# A nanobody against the loop and strand surface of a DUF551 protein

The nanobody covered a surface of loops and short strands on a DUF551 domain-containing protein from Hafniaceae, where acidic side chains lay alongside hydrophobic residues and exposed backbone. All structures and binding outcomes described here came from prediction, and none was measured.

Target sequence: MEIVMTSREGWIKCSERMPEVDGGYLCWDGRYVSTYLFLFGSWQANRLLAQIITHWQPLPEPPTGEQ

Starting nanobody: EVQLLESGGGLVQAGDSLRLSCAASGRTLSNYAVGWFRQAPGKEREFVAAILVSTGETYYADSVKGRFTISRDNAKNTVYLQMNSLKPEDTAIYYCAAARLAFSYSEDYYKRELYWGQGTQVTVSS

Folding the sequences together gives this model.
């Protein structure tokens, strides 16, 4: 029997902490998951969209292996 | 282990231009973003402009769009801020900062690499 490890949901609330490393992140705006750059303390999105991003997490690693 | 040295500041009159330089040493900045920030007396430090060194993509604060241009010279490991049509409210100490960008690999997100220069004074008189 193969053990399938369930990863914990990796979403982090912007109200709890913001990214400490600049780069690309998955972001949740209450309706869509999208990718945005976090750069020098702020999301690189239009001003309204940046205000409604509530959660973030690091980008997933790329697919493993060739097929 | 990256050191940043700003230069090019000075005293100018409103309407003049200045070009600031941020020269990096220690390593190349190919996977970094470089930004300029400024801090006027009694105010918080504010973002001015940034460039992604590998792609050349640029970002500007609304207050400087159309007047300032950020650029890079990768051969010289240097980023520039061209400041045109300067106004007295542009008076500040200008700092450059370099941040390594994380995108695809999980270990990239664990180690913050953020470096700051010591700043260069820009004074714009009326």
């Amino acid at each position: 029997m193969e053990i399938v490890m369930t990863s914990r949901e990796g979403w982090i609330k912007c109200s709890e902490r913001m990214p400490e490393v600049d780069g690309g992140y998955l972001c949740w705006d209450g309706r869509y998951v999208s990718t945005y750059l976090f750069l020098f303390g702020s999301w690189q999105a239009n001003r309204l969209l940046a205000q409604i991003i509530t959660h973030w997490q690091p980008l997933p690693e790329p697919p493993t292996g060739e097929q | 282990e990256v050191q940043l040295l700003e230069s090019g500041g000075g005293l100018v009159q409103a309407g003049d231009s200045l070009r600031l330089s941020c020269a990096a040493s220690g390593r190349t900045l190919s996977n970094y973003a470089v930004g300029w920030f400024r801090q006027a007396p009694g105010k918080e430090r504010e973002f001015v402009a940034a460039i992604l060194v590998s792609t050349g993509e640029t970002y500007y604060a609304d207050s400087v769009k159309g007047r300032f241009t950020i650029s890079r010279d990768n051969a010289k490991n240097t980023v520039y801020l061209q400041m045109n049509s300067l106004k007295p409210e542009d008076t500040a100490i200008y700092y450059c900062a370099a941040a390594r960008l994380a995108f695809s690999y999980s270990e990239d997100y664990y180690k913050r690499e953020l470096y700051w220069g010591q700043g260069t004074q820009v004074t714009v008189s009326s």

Residues are numbered sequentially along each chain, without an antibody scheme. Initially, the binder's CDR3 lay across target residues 20–25 and 58–62, while its CDR2 met target Leu37, Leu39 and Gln44. Binder Phe37, Ala50, Ala97 and Ala99 surrounded target Phe40. Each variant introduced mutations into the working design, the best nanobody so far, and was compared with it.

## CDR3 and the acidic loops

Glu107Asp + Tyr110Arg altered a glutamate close to target Glu61 and a tyrosine with no stable target contact. Predicted binding was stronger, and the variant became the working design. Asp107 made no lasting contact, and Arg110 grazed target Val21. Reduced charge repulsion may have helped, although neither mutation was tested alone.

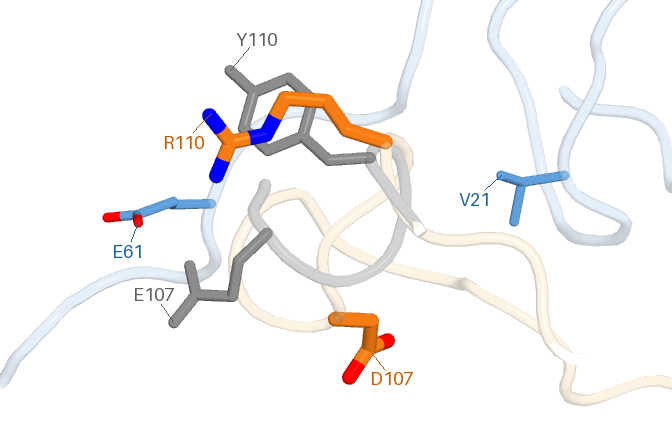
Glu107Asp + Tyr110Arg near target Val21 and Glu61, with old side chains gray, new ones orange and target residues blue. In every panel, a dashed line is a polar contact in that particular model; some don't hold up in repeat predictions, and the text doesn't count them.

Tyr105Pro replaced a ring resting against target Pro58, Pro60 and Glu61. It was predicted to be advantageous and was carried forward. Proline retained the contacts with target Pro60 and Glu61, and its restricted backbone may have steadied the loop.

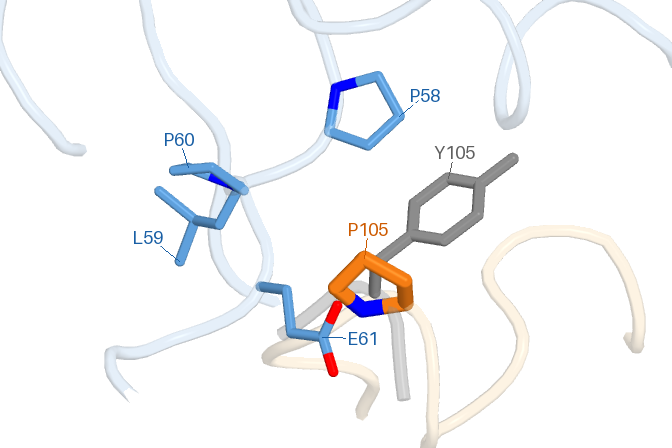
Tyr105Pro beside target Pro58, Leu59, Pro60 and Glu61.

In Leu101Gln + Arg110Tyr, the leucine had lain against target Asp22 and the arginine had brushed target Val21. Predicted binding was far weaker, and no reliable pose emerged. Because the starting design had accommodated Tyr110, losing the leucine was the likelier, though unproven, cause.

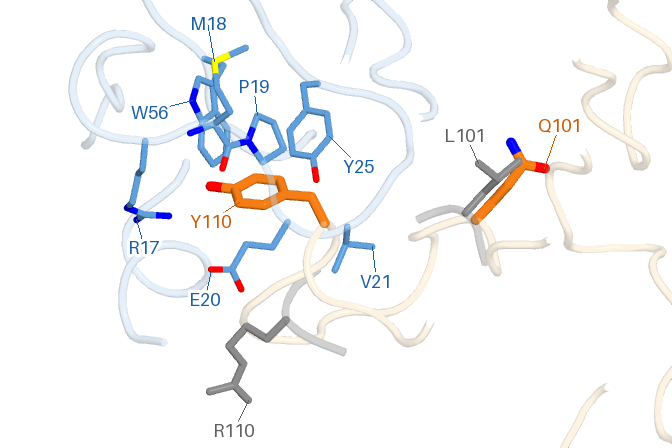
Leu101Gln + Arg110Tyr overlaid on the earlier pose, near target Glu20, Val21 and Tyr25.

Arg110Phe + Lys111Tyr exchanged basic residues at the edge of target Val21 for aromatic ones. The pair was predicted to be severely damaging, and the nanobody could not be placed with confidence. Removing positive charge beside an acidic surface was one possible explanation.

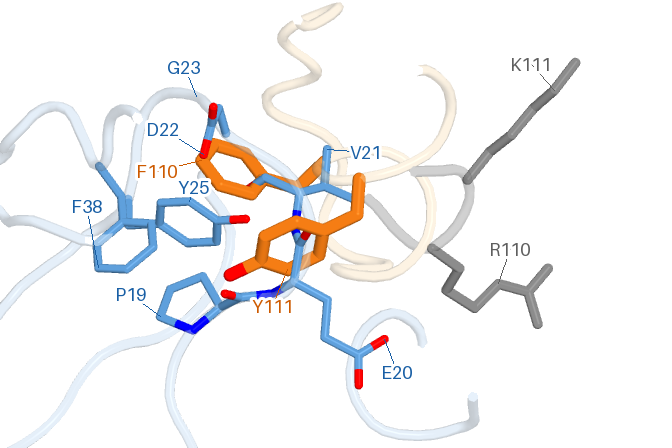
Arg110Phe + Lys111Tyr overlaid on the earlier pose, near target Glu20, Val21 and Asp22.

## CDR2 and the proline-rich stretch

Tyr59His changed a residue lying against target Leu37, Leu39 and Gln44. It was predicted to be tolerated, with no clear gain, and was not adopted. Histidine lost target Leu37 but hydrogen-bonded to target Gln44, perhaps an even exchange.

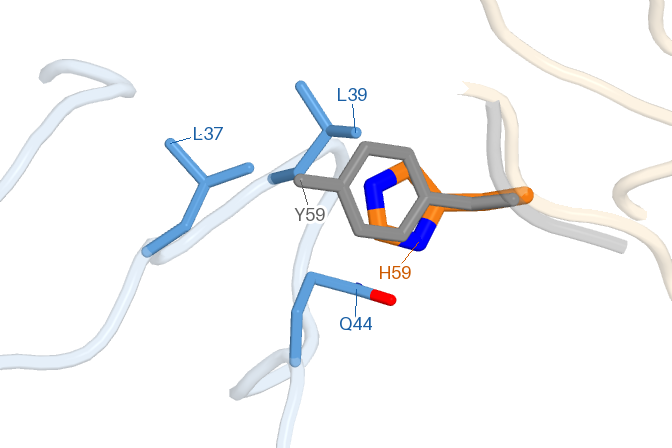
Tyr59His with target Leu37, Leu39 and Gln44.

Leu52Ile + Pro105Ile altered a leucine touching target Leu37 and Leu39 and the proline against target Pro60 and Glu61. Predicted binding became much weaker. Ile52 kept its partners, but Ile105 lost target Pro60, and binder Asp62 lost its salt bridge to target Arg47. The nanobody may have shifted, through either mutation or both.

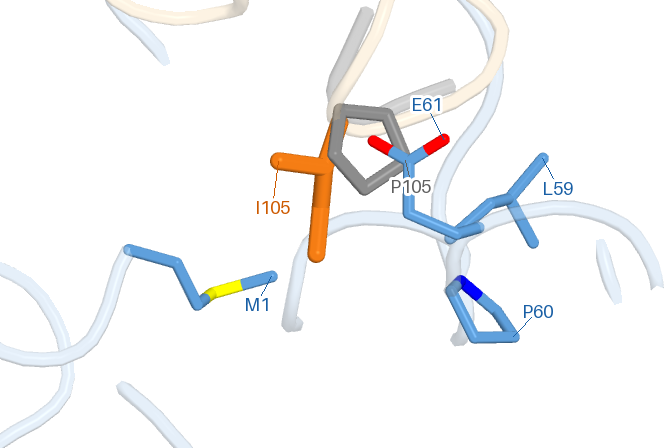
Pro105Ile beside target Leu59, Pro60 and Glu61.

## CDR3 along the exposed backbone

Tyr109Ile removed a tyrosine that hydrogen-bonded to the backbone of target Gly24 and Leu59 and nestled against target Gly24, Tyr25 and Pro58. The mutation was predicted to be highly damaging. Isoleucine reached only target Val21, and binder Pro105 lost target Pro60. Lacking a ring and hydroxyl, it probably could not bridge the target segments.

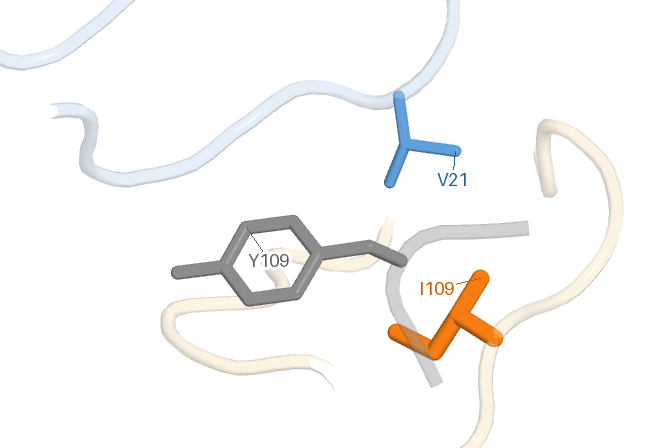
Tyr109Ile near target Val21, with the old binder overlaid on the new pose.

Arg110Thr shortened a side chain that only skimmed target Val21. Predicted binding was far weaker. Threonine lightly touched target Glu20 and Val21, while neighboring binder Tyr109 lost its hydrogen bonds to the target backbone. Position 110 therefore seemed to act indirectly, perhaps through loop shape.

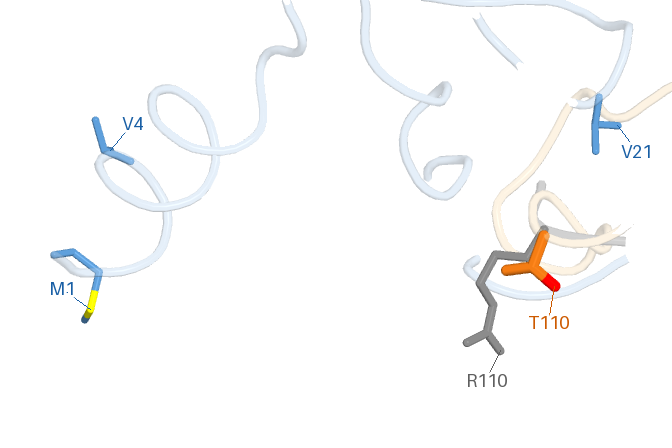
Arg110Thr with target Met1, Val4 and Val21.

Ala99Thr + Leu101Lys changed residues contacting target Phe40 and Asp22, respectively. Together they were predicted to be severely damaging, and no dependable pose was obtained. Threonine may have crowded target Phe40, or lysine may have replaced the leucine's packing poorly despite its complementary charge.

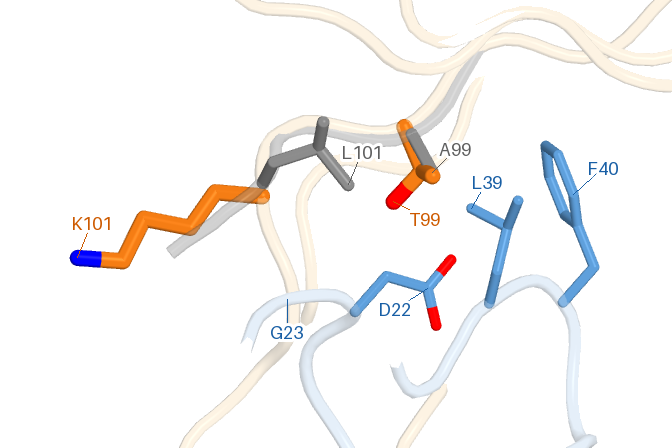
Ala99Thr + Leu101Lys overlaid on the earlier pose, near target Asp22, Gly23, Leu39 and Phe40.

Tyr109Leu again replaced the tyrosine linking target Gly24 and Leu59. Much weaker binding was predicted. Leucine found no stable partner, and a new salt bridge between binder Arg112 and target Asp22 did not compensate. Hydrophobicity alone appeared insufficient here.

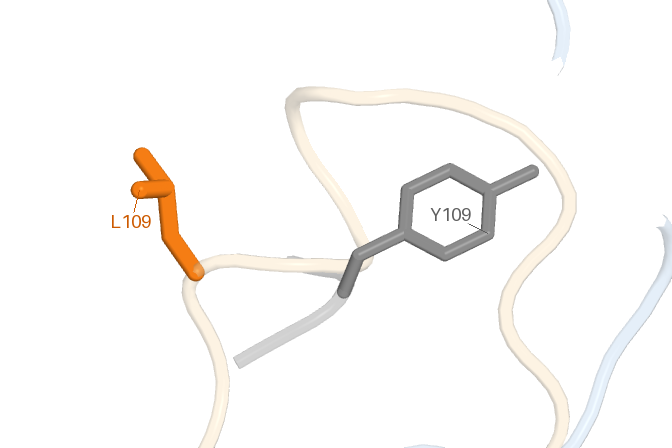
Tyr109Leu, with the old binder overlaid on the new pose and no target residue close enough to draw.

Gly35Asn + Leu101Val changed a CDR1 glycine just reaching target Phe40 and the leucine against target Asp22. Predicted binding was far weaker, with no trustworthy pose. Asparagine may have needed too much room, or valine may have been too short.

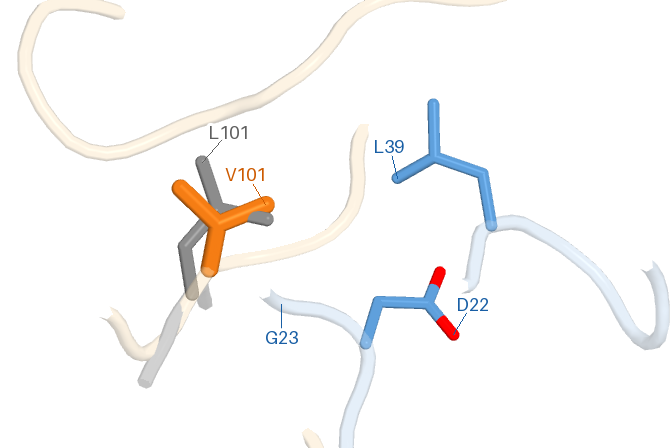
Leu101Val with target Asp22, Gly23 and Leu39.

Arg110Phe + Lys111Asp replaced the basic pair bordering target Val21. This variant was predicted to be highly damaging, and its placement was uncertain. As with the aromatic pair, loss of positive charge was a plausible cause.

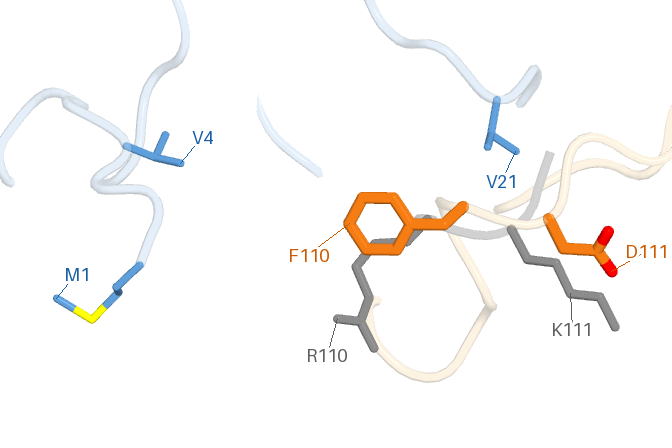
Arg110Phe + Lys111Asp with target Met1, Val4 and Val21.

## Around target Phe40 and the flanking loops

Ala99Ser + Arg112Lys altered an alanine against target Phe40 and an arginine grazing target Glu20 and Val21. Stronger binding was predicted, and both mutations entered the working design. Ser99 kept the packing and hydrogen-bonded to target Asp22, while Lys112 remained peripheral. The new bond offered an explanation, but its contribution was not isolated.

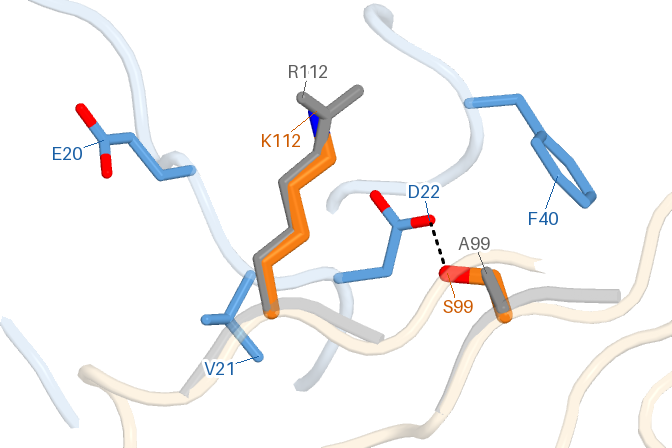
Ala99Ser + Arg112Lys with target Glu20, Val21, Asp22 and Phe40.

Ala50Phe + Ala102His enlarged one alanine touching target Phe40 and another whose backbone paired with that of target Asp22 and Gly24. Predicted binding was much weaker. His102 preserved the pairing, but Phe50 met target Leu39 and Gln44 instead of Phe40. Binder Tyr59 lost target Leu37 and Leu39, and binder Tyr109 lost its bond to target Gly24, suggesting that added bulk displaced existing contacts.

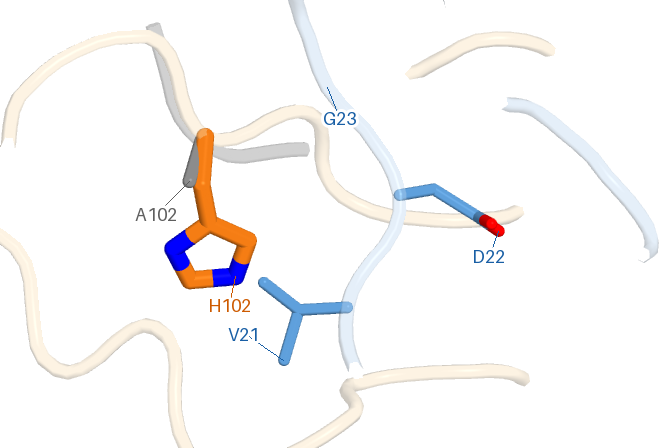
Ala102His beside target Val21, Asp22 and Gly23.

Pro105Tyr restored the original residue where proline rested on target Pro60 and Glu61. Predicted binding was weaker. Tyrosine kept those contacts and added a backbone hydrogen bond with target Leu59, so the contacts did not explain the result, which was consistent with proline steadying the loop.

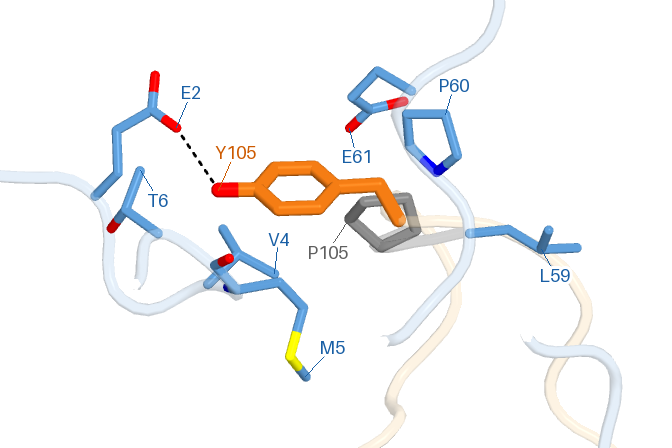
Pro105Tyr near target Leu59, Pro60 and Glu61.

Lys112Gln neutralized a residue in glancing contact with target Glu20 and Val21. Predicted binding was essentially unchanged, and lysine was retained. Glutamine hydrogen-bonded to the backbone of target Glu20, suggesting that positive charge was dispensable here.

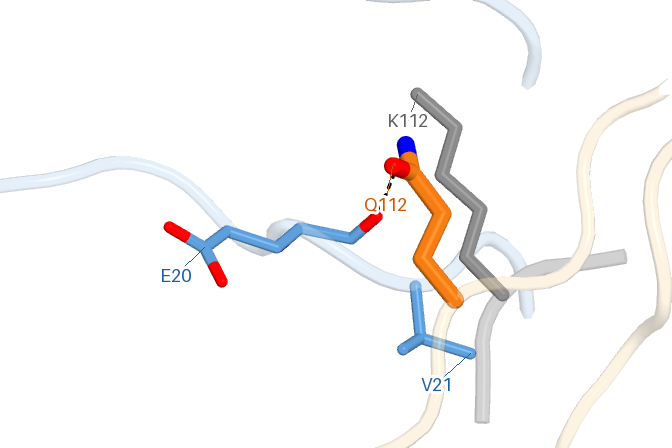
Lys112Gln beside target Glu20 and Val21.

Ala50Pro + Tyr109Glu changed the alanine against target Phe40 and the tyrosine bridging target Gly24 and Leu59. The combination was predicted to be severely damaging. Pro50 touched target Leu39 and Phe40, binder Tyr59 lost target Leu39, and Glu109 had no lasting partner. The earlier replacements made tyrosine loss a likely cause, although proline may have contributed.

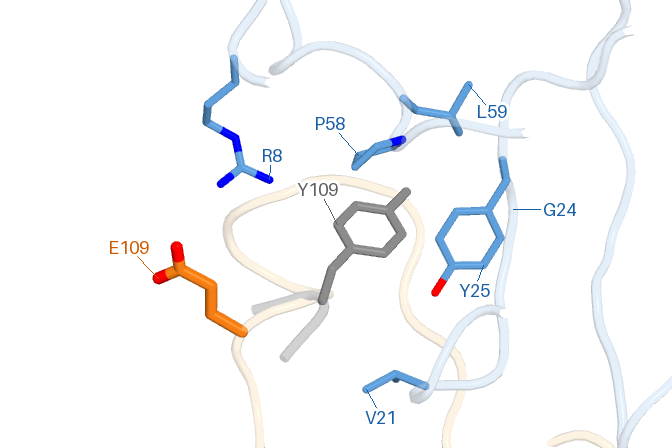
Tyr109Glu with target Gly24, Tyr25, Pro58 and Leu59.

Ala102Asn + Lys112Tyr altered the alanine paired with the backbone of target Asp22 and Gly24 and the lysine skirting target Glu20 and Val21. Far weaker binding was predicted. Without a reliable pose, contacts could not show which mutation was responsible.

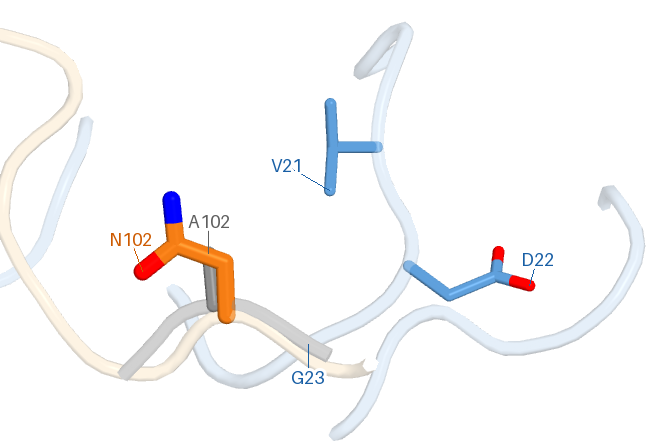
Ala102Asn beside target Val21, Asp22 and Gly23.

Tyr59Phe removed the hydroxyl from the ring against target Leu37, Leu39 and Gln44. It was predicted to be tolerated, with little change, and tyrosine stayed. Phenylalanine kept the same partners, implying that the hydroxyl added little.

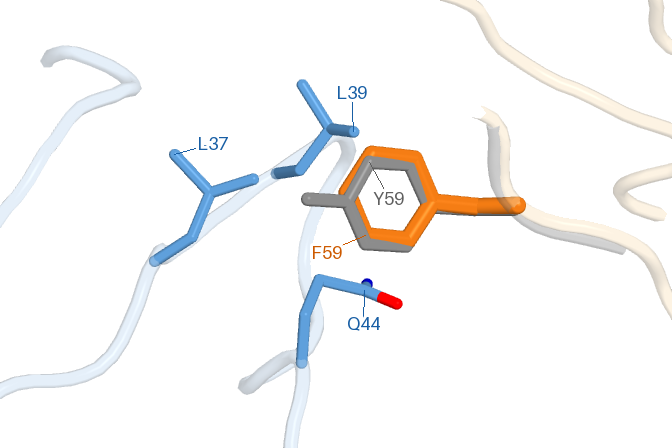
Tyr59Phe with target Leu37, Leu39 and Gln44.

## The interface as a whole

The best design carried Ala99Ser + Tyr105Pro + Glu107Asp + Tyr110Arg + Arg112Lys. Its predicted binding was far stronger than that of the starting nanobody, and its interface was modelled with moderate confidence.

Final nanobody: EVQLLESGGGLVQAGDSLRLSCAASGRTLSNYAVGWFRQAPGKEREFVAAILVSTGETYYADSVKGRFTISRDNAKNTVYLQMNSLKPEDTAIYYCAASRLAFSPSDDYRKKELYWGQGTQVTVSS

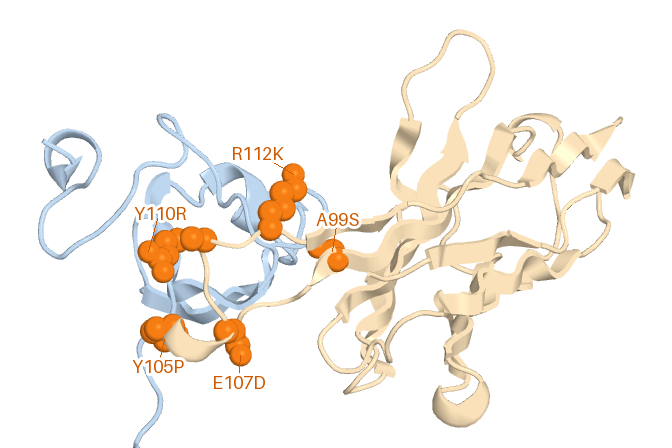
The final complex, with the target pale blue, the binder pale orange and side chains differing from the start as orange spheres.

The predictions favored a CDR3 fitted to the target's exposed backbone, with binder Tyr109 bridging target Gly24 and Leu59, binder Ala102 pairing with target Asp22 and Gly24, and proline at binder position 105. Around target Phe40, they favored small binder residues, with alanine at 50 and serine at 99, although these were changed only in combination. Binder position 59 accepted each aromatic ring tried, and 112 accepted lysine or glutamine.

Near the acidic loops, the favored binder carried Asp107, Arg110 and Lys111. The predictions argued against aliphatic replacements for Tyr109 and against threonine at 110. Less conclusively, because the mutations were paired, they also disfavored replacing Leu101, removing the basic pair at 110 and 111, or adding bulk at binder positions 35, 50 and 102.